# Mutations in a minibinder against bacterial bleomycin resistance protein

Target, bleomycin resistance protein: MRDFRDAKLMAKVLKQAFADRKTSLSHSQALEIVAAQFGYDQWNILSAKIEADDKAPPMRDGHVGIQPPIPIFRIFDVEKAMEFYCSFLGFTLDWEHRFGDNSPLYCQVSREGMILHLSEHAGDASPGARTFVRVTDAPALQAELAAKNYRYMKPGVQKAPWGLEVEVIDPFNNRITFCQQQGDGQDG

Starting minibinder: DILEFFEYIIERILAGEEFEELPIMSDTELNQFYKLLIDRGFTVLSDDFYPEVIDGEEYEIVTIYLEKDDDEYELDIILVDDEDLQ

Modelled complex:
Amino acid sequence: MRDFRDAKLMAKVLKQAFADRKTSLSHSQALEIVAAQFGYDQWNILSAKIEADDKAPPMRDGHVGIQPPIPIFRIFDVEKAMEFYCSFLGFTLDWEHRFGDNSPLYCQVSREGMILHLSEHAGDASPGARTFVRVTDAPALQAELAAKNYRYMKPGVQKAPWGLEVEVIDPFNNRITFCQQQGDGQDG
Amino acid sequence: DILEFFEYIIERILAGEEFEELPIMSDTELNQFYKLLIDRGFTVLSDDFYPEVIDGEEYEIVTIYLEKDDDEYELDIILVDDEDLQ
């Protein structure tokens, strides 16, 4: 996703896209649309935020804003991957990318706070990856998955020392363990 | 043609036969090969990428670990860029 600092460029691209479709969009209208996309009521509000950020002294203390990791899973069949991640696990396909028509796919899927990248590219990831994910209600997840009638898997709820788990395995041997953990630390 | 090449490799793997020369695949062909392996009931357990010098030239080797019907298999291939297949 582009940074709001690119908002003027985004508005120019938006205006051109409308012009390519023989629909007029004024520059000020494009700016207001972009502002709304970033959650601001008016362009002058977003513009003020951009100007304030640009004028801020370089007082950044070198802080590296590390975000939650995004696992990369290796896939070999896009249709099977979409069936598993989107139809079965209920993920949303956020975006996809190919360098050319027949090039390997790289895409993002997500559900709530969980984000994955799926890659057909050799070397991006090895098959057989695993990830561990906290959920609030593992039995409810199991019931949801069972109701999907996915032909290749019917995961159950497993009891572990640290909570209730539902493990799924995709067609490419990647695994996700969804765990409803008993509070922080066993027995306090 | 490429499918016949992949079928030949699979037949050699299942027969337990060694290759005189390592199969050569591009990145695109490797993805197609993995798709065929899964369609034929294999599980790709893992792969490992490493450089190796052969006759003074450096190549990228991929070791592929496979399973089918409780038997495990290992295959080495040379990975090349698509433009190097000519």

All structures and outcomes here come from computation, and none is measured in an assay.

## Round 1: Leu45Ser/Phe49Tyr

With Leu45Ser/Phe49Tyr, predicted binding is weaker than for the starting design, which remains the running best. Both positions lie in binder strand 2, where Leu45 only grazes target Pro127, Gly128 and Asn173, and Phe49 rests against target Ala122 and Gly123. The variant cannot be placed reliably on the target, so its contacts are unknown, and the two effects cannot be separated.

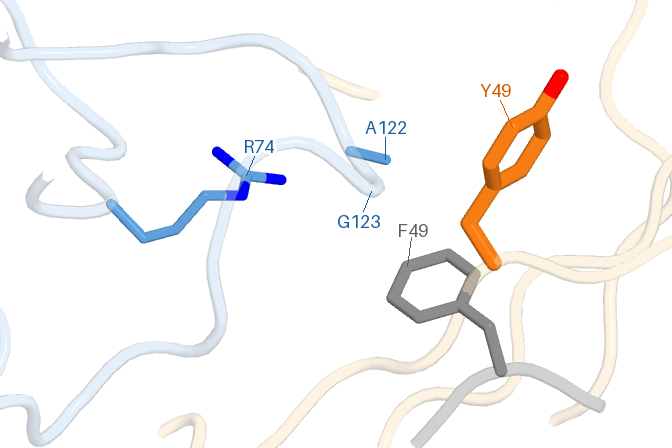
Phe49Tyr, with the old side chain in gray, the new one in orange, and target Arg74, Ala122 and Gly123 in blue. In every panel, a dashed line is a polar contact in that particular model; the description keeps to bonds found in a majority of the models.

## Round 2: Leu45Asn

Leu45Asn is disfavored by the calculation and yields no dependable binding geometry. The leucine's marginal contacts with the target do little to explain this. A polar amide may support the binder's own strand less well than a hydrophobic side chain does.

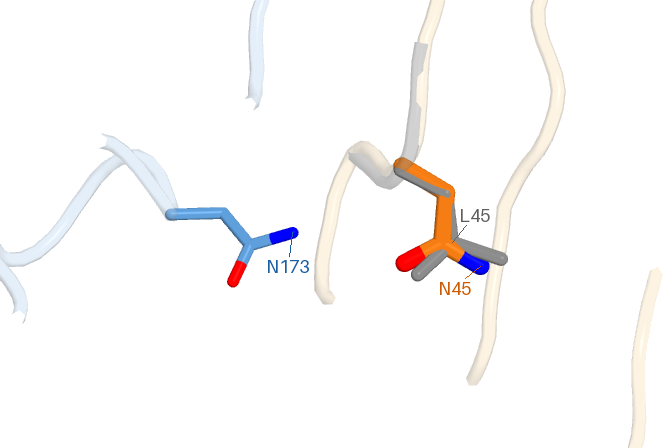
Leu45Asn beside target Asn173.

## Round 3: Leu30Phe/Phe49Leu

Leu30Phe/Phe49Leu is a far poorer predicted binder than the running best. Leu30, in binder helix 2, lightly brushes target Arg74 and Ala122, while binder Phe49 covers target Ala122 and Gly123. The variant's placement is uncertain. Crowding by the new ring and the shorter reach of leucine at position 49 are both possible causes.

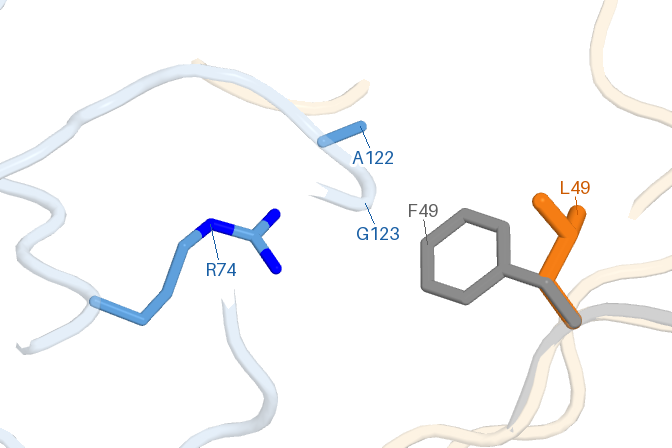
Phe49Leu, overlaid on the earlier pose, with target Arg74, Ala122 and Gly123.

## Round 4: Asp47Ile

The Asp47Ile variant is expected to be a much weaker binder. In binder strand 2, Asp47 forms a salt bridge with target Arg74, hydrogen bonds to target Ser126 through both backbone and side chain, and lies against target Pro127. No convincing complex emerges with isoleucine. Its side chain has neither charge nor hydrogen-bonding groups, which probably makes it a poor match for this polar site.

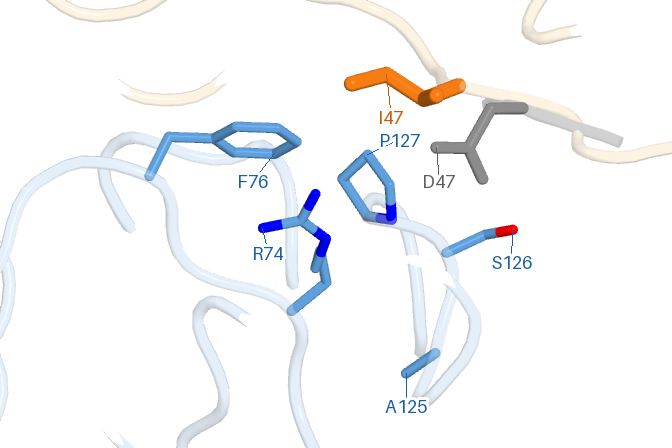
Asp47Ile among target Arg74, Phe76, Ala125, Ser126 and Pro127.

## Round 5: Ile38Leu/Ser46Gly

Ile38Leu/Ser46Gly is strongly favored by the calculation and becomes the running best. In binder helix 2, Ile38 contacts target Phe76 and Phe172, whereas Leu38 keeps only Phe76. Binder position 46, in strand 2, skims target Ser126 and Pro127 as either serine or glycine, and its neighbor Asp47 loses the side-chain hydrogen bond to Ser126. These contacts do not explain the gain, and neither mutation can be credited alone.

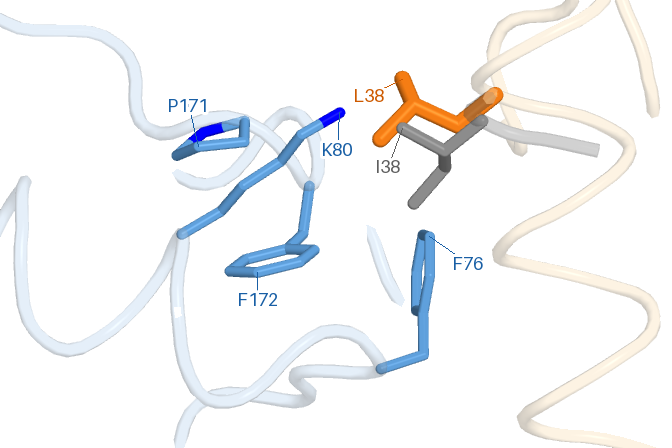
Ile38Leu with target Phe76, Lys80, Pro171 and Phe172.

## Round 6: Thr28Tyr/Asp47Lys

Thr28Tyr/Asp47Lys makes predicted binding much weaker than that of the new running best. Thr28, in binder helix 2, scarcely reaches target Asn102, and binder Asp47 retains its backbone hydrogen bond to target Ser126 and its contact with Pro127. The variant has no well-defined position on the target. Lysine may be repelled by target Arg74, although the bulky tyrosine could also contribute.

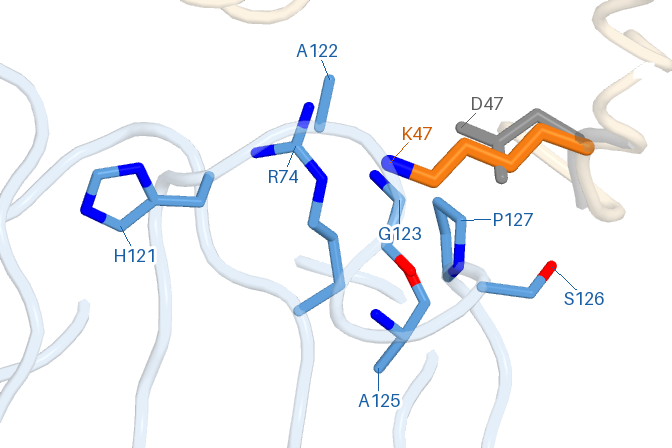
Asp47Lys, overlaid on the earlier pose, with target residues including Arg74, Ser126 and Pro127.

## Round 7: Asp1Gly

Asp1Gly leaves predicted binding essentially unchanged and is not kept. The residue sits in a loop at the binder's amino terminus and has no persistent target contact in either form, consistent with the neutral result.

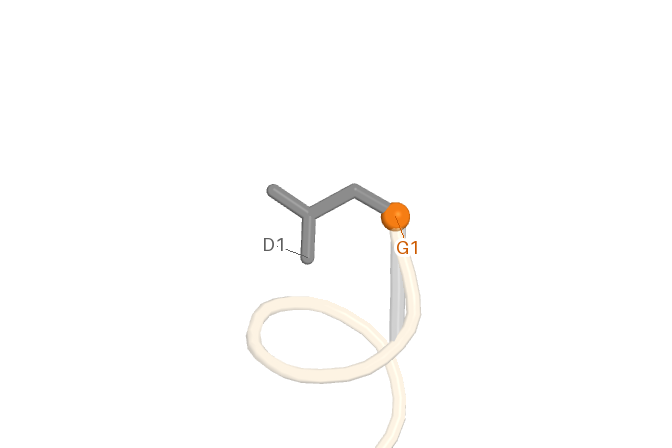
Asp1Gly, with the earlier binder overlaid on the new pose and no target residue near enough to draw.

## Round 8: Asp47Glu

The calculation is about indifferent to Asp47Glu, so aspartate stays. Glutamate preserves the backbone hydrogen bond to target Ser126 and the contact with Pro127, and its longer side chain forms a salt bridge with target Arg74. Meanwhile, binder Asp39 loses its salt bridge with target Lys80. The gain and loss may offset each other.

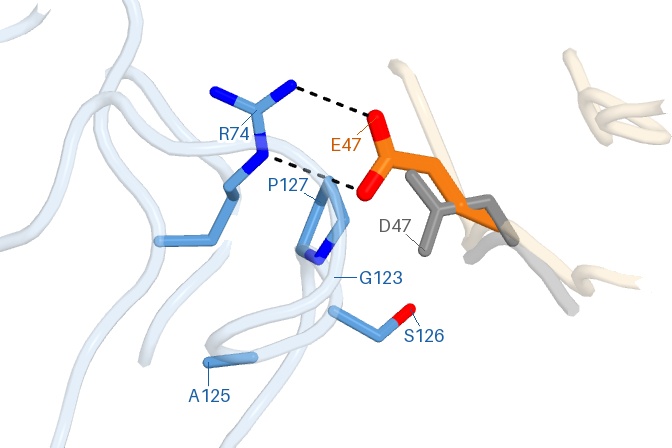
Asp47Glu with target Arg74, Gly123, Ala125, Ser126 and Pro127.

## Round 9: Glu29Gln/Lys35Arg

Glu29Gln/Lys35Arg, both in binder helix 2, gives a better predicted binder and is carried forward. Position 29 makes no lasting target contact before or after. Lys35 lies against target Asp77 and forms a salt bridge with it. Arg35 gives up that bridge but contacts both target Phe76 and Asp77, and hydrogen bonds to the Phe76 backbone. The broad guanidinium group plausibly suits this loop, though removing the charge at position 29 may also matter.

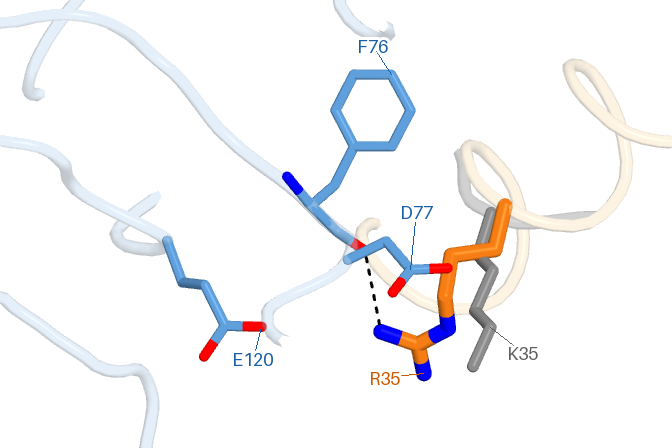
Lys35Arg with target Phe76, Asp77 and Glu120.

## Round 10: Leu45Phe

Predicted binding is weaker with Leu45Phe, and the running best stands. Like leucine, the ring makes only glancing contact with target Pro127 and Asn173, and it no longer reaches Gly128. These small differences offer little explanation. Since asparagine is also disfavored, leucine's size and shape may matter along with its hydrophobicity.

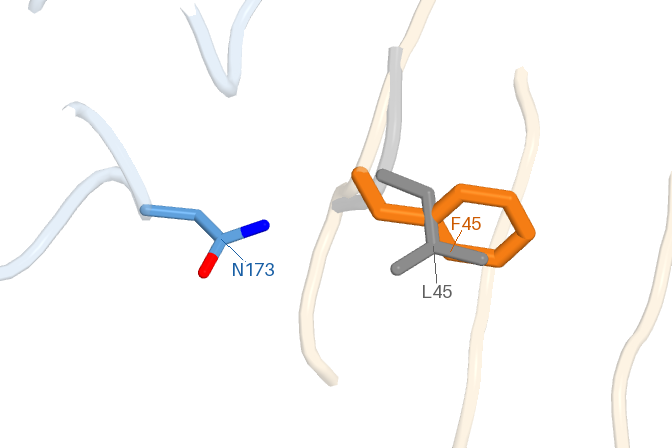
Leu45Phe beside target Asn173.

## Round 11: Tyr34Glu/Phe49Tyr

Tyr34Glu/Phe49Tyr is heavily disfavored by the calculation. Tyr34, in binder helix 2, leans on target Phe76, and binder Phe49 on target Ala122 and Gly123. No trustworthy arrangement is found for the variant. Both mutations add polarity at nonpolar contacts, a plausible cost. Tyr49 has now appeared in two disfavored variants, but never alone, so its share is unknown.

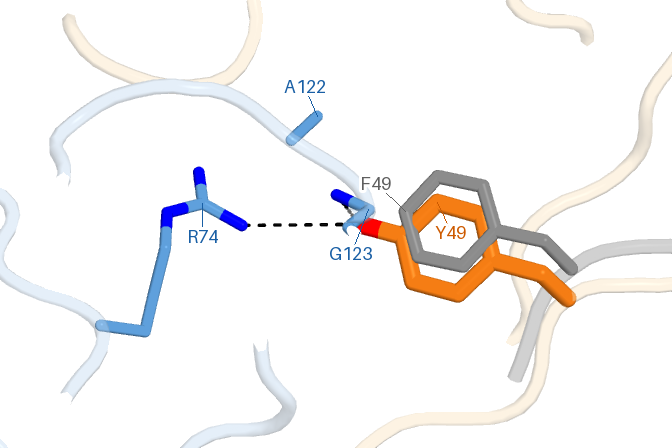
Phe49Tyr with target Arg74, Ala122 and Gly123.

## Round 12: Phe49Met

The Phe49Met variant is expected to be a stronger binder and becomes the running best. Methionine sits against target Ala122 and Gly123, as phenylalanine does. Leu79, in binder strand 4, now also reaches Ala122, while binder Asp27 loses its packing against that residue. The flexible, unbranched side chain may fit these small loop residues more closely and let Leu79 approach.

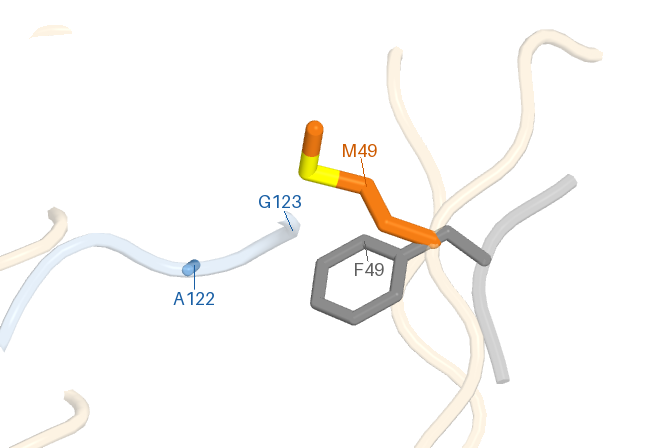
Phe49Met with target Ala122 and Gly123.

## Round 13: Asn31Met/Arg35His

Asn31Met/Arg35His is a much poorer predicted binder. Asn31, in binder helix 2, hydrogen bonds to target Arg74 and the Glu120 backbone and touches Phe76. Met31 loses these interactions and lies against target Ser103, Pro104 and Glu120. His35 contacts and hydrogen bonds to target Asp77 but lacks arginine's hold on Phe76.

The binder also shifts. Its Val44 meets target Phe76 and its Asp47 forms a salt bridge with target Arg74, but its Thr43 leaves target Asn173. The hydrogen bonds from binder Asp27 to the target Ala122 backbone and from the Asp47 backbone to target Ser126 disappear. Disruption of this polar network probably underlies the decline, though neither mutation is isolated.

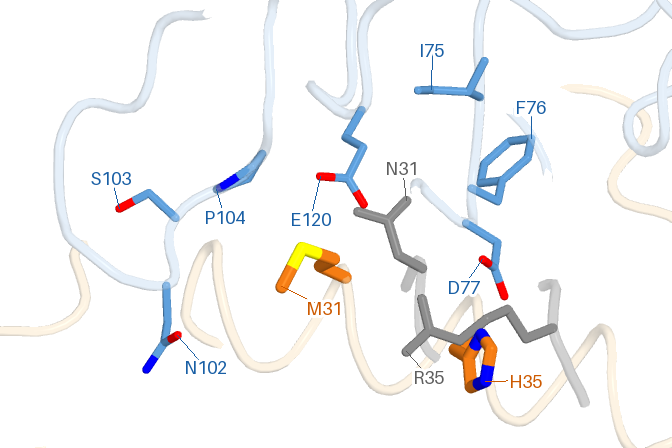
Asn31Met/Arg35His with target residues including Phe76, Asp77, Ser103, Pro104 and Glu120.

## Round 14: Asp47Gln

With Asp47Gln, predicted binding stays about level, and the mutation is not adopted. Glutamine keeps the backbone hydrogen bond to target Ser126, nestles against Ser126 and Pro127, and adds hydrogen bonds to target Arg74 and the Ala122 backbone. A negative charge therefore seems dispensable here, and the extra contacts bring no evident benefit.

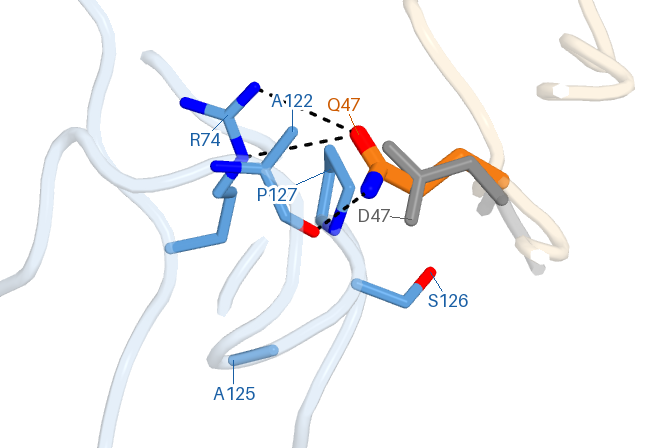
Asp47Gln with target Arg74, Ala122, Ala125, Ser126 and Pro127.

## Round 15: Tyr34Ile/Asp47Asn

For Tyr34Ile/Asp47Asn, predicted binding is far weaker. Ile34 still contacts target Phe76. Asn47 keeps the backbone bond to target Ser126 and gains hydrogen bonds to target Arg74 and the Ala125 backbone, but loses the Pro127 contact. Elsewhere, binder Thr28 bonds to the backbone of target Asn102, and binder Leu79 leaves target Ala122. Because glutamine is tolerated at position 47, loss of the aromatic ring at 34 is a reasonable suspect, but the shorter amide cannot be excluded.

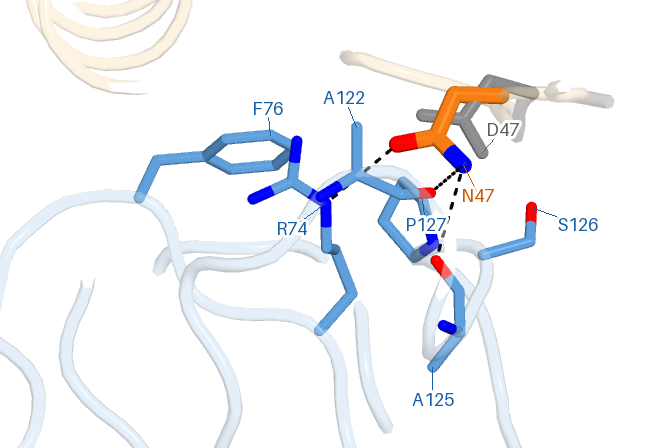
Asp47Asn with target Arg74, Phe76, Ala122, Ala125, Ser126 and Pro127.

## Final design: Glu29Gln/Lys35Arg/Ile38Leu/Ser46Gly/Phe49Met

The overall best is the design from round 12, a far better predicted binder than the start, with a confidently modelled interface.

Final sequence: DILEFFEYIIERILAGEEFEELPIMSDTQLNQFYRLLLDRGFTVLGDDMYPEVIDGEEYEIVTIYLEKDDDEYELDIILVDDEDLQ

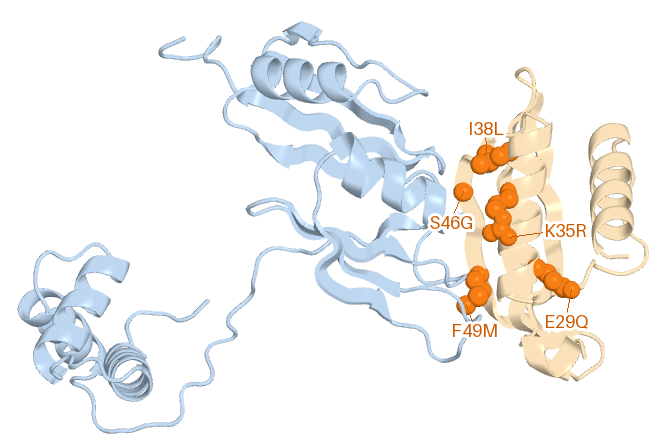
The final complex, with the target in pale blue, the binder in pale orange and the side chains that differ from the start as orange spheres.

The predictions favor a binder that engages the target mainly through helix 2 and strand 2. On the helix, they favor a hydrogen-bonding amide at 31, an aromatic ring at 34 and arginine at 35, all gathered around target Phe76, although each preference rests on paired mutations. Binder Asp27 adds contact with target Pro104 and a hydrogen bond to the Ala122 backbone. Binder Leu38 and Gly46 are favored together, though neither is a main contact in the final complex.

On the strand, binder Thr43 and Val44 meet target Asn173 and Pro127, respectively. Position 47 holds target Ser126 through its backbone and accepts aspartate, glutamate or glutamine about equally. Flexible, nonpolar methionine is preferred at 49, where it joins binder Leu79 against target Ala122.

The predictions disfavor isoleucine at 47 and the replacement of Leu45 with asparagine or phenylalanine. Less certainly, because these mutations come in pairs, they argue against lysine at 47, tyrosine or leucine at 49, removing the ring at 34, and giving up the hydrogen bonds of Asn31 and Arg35.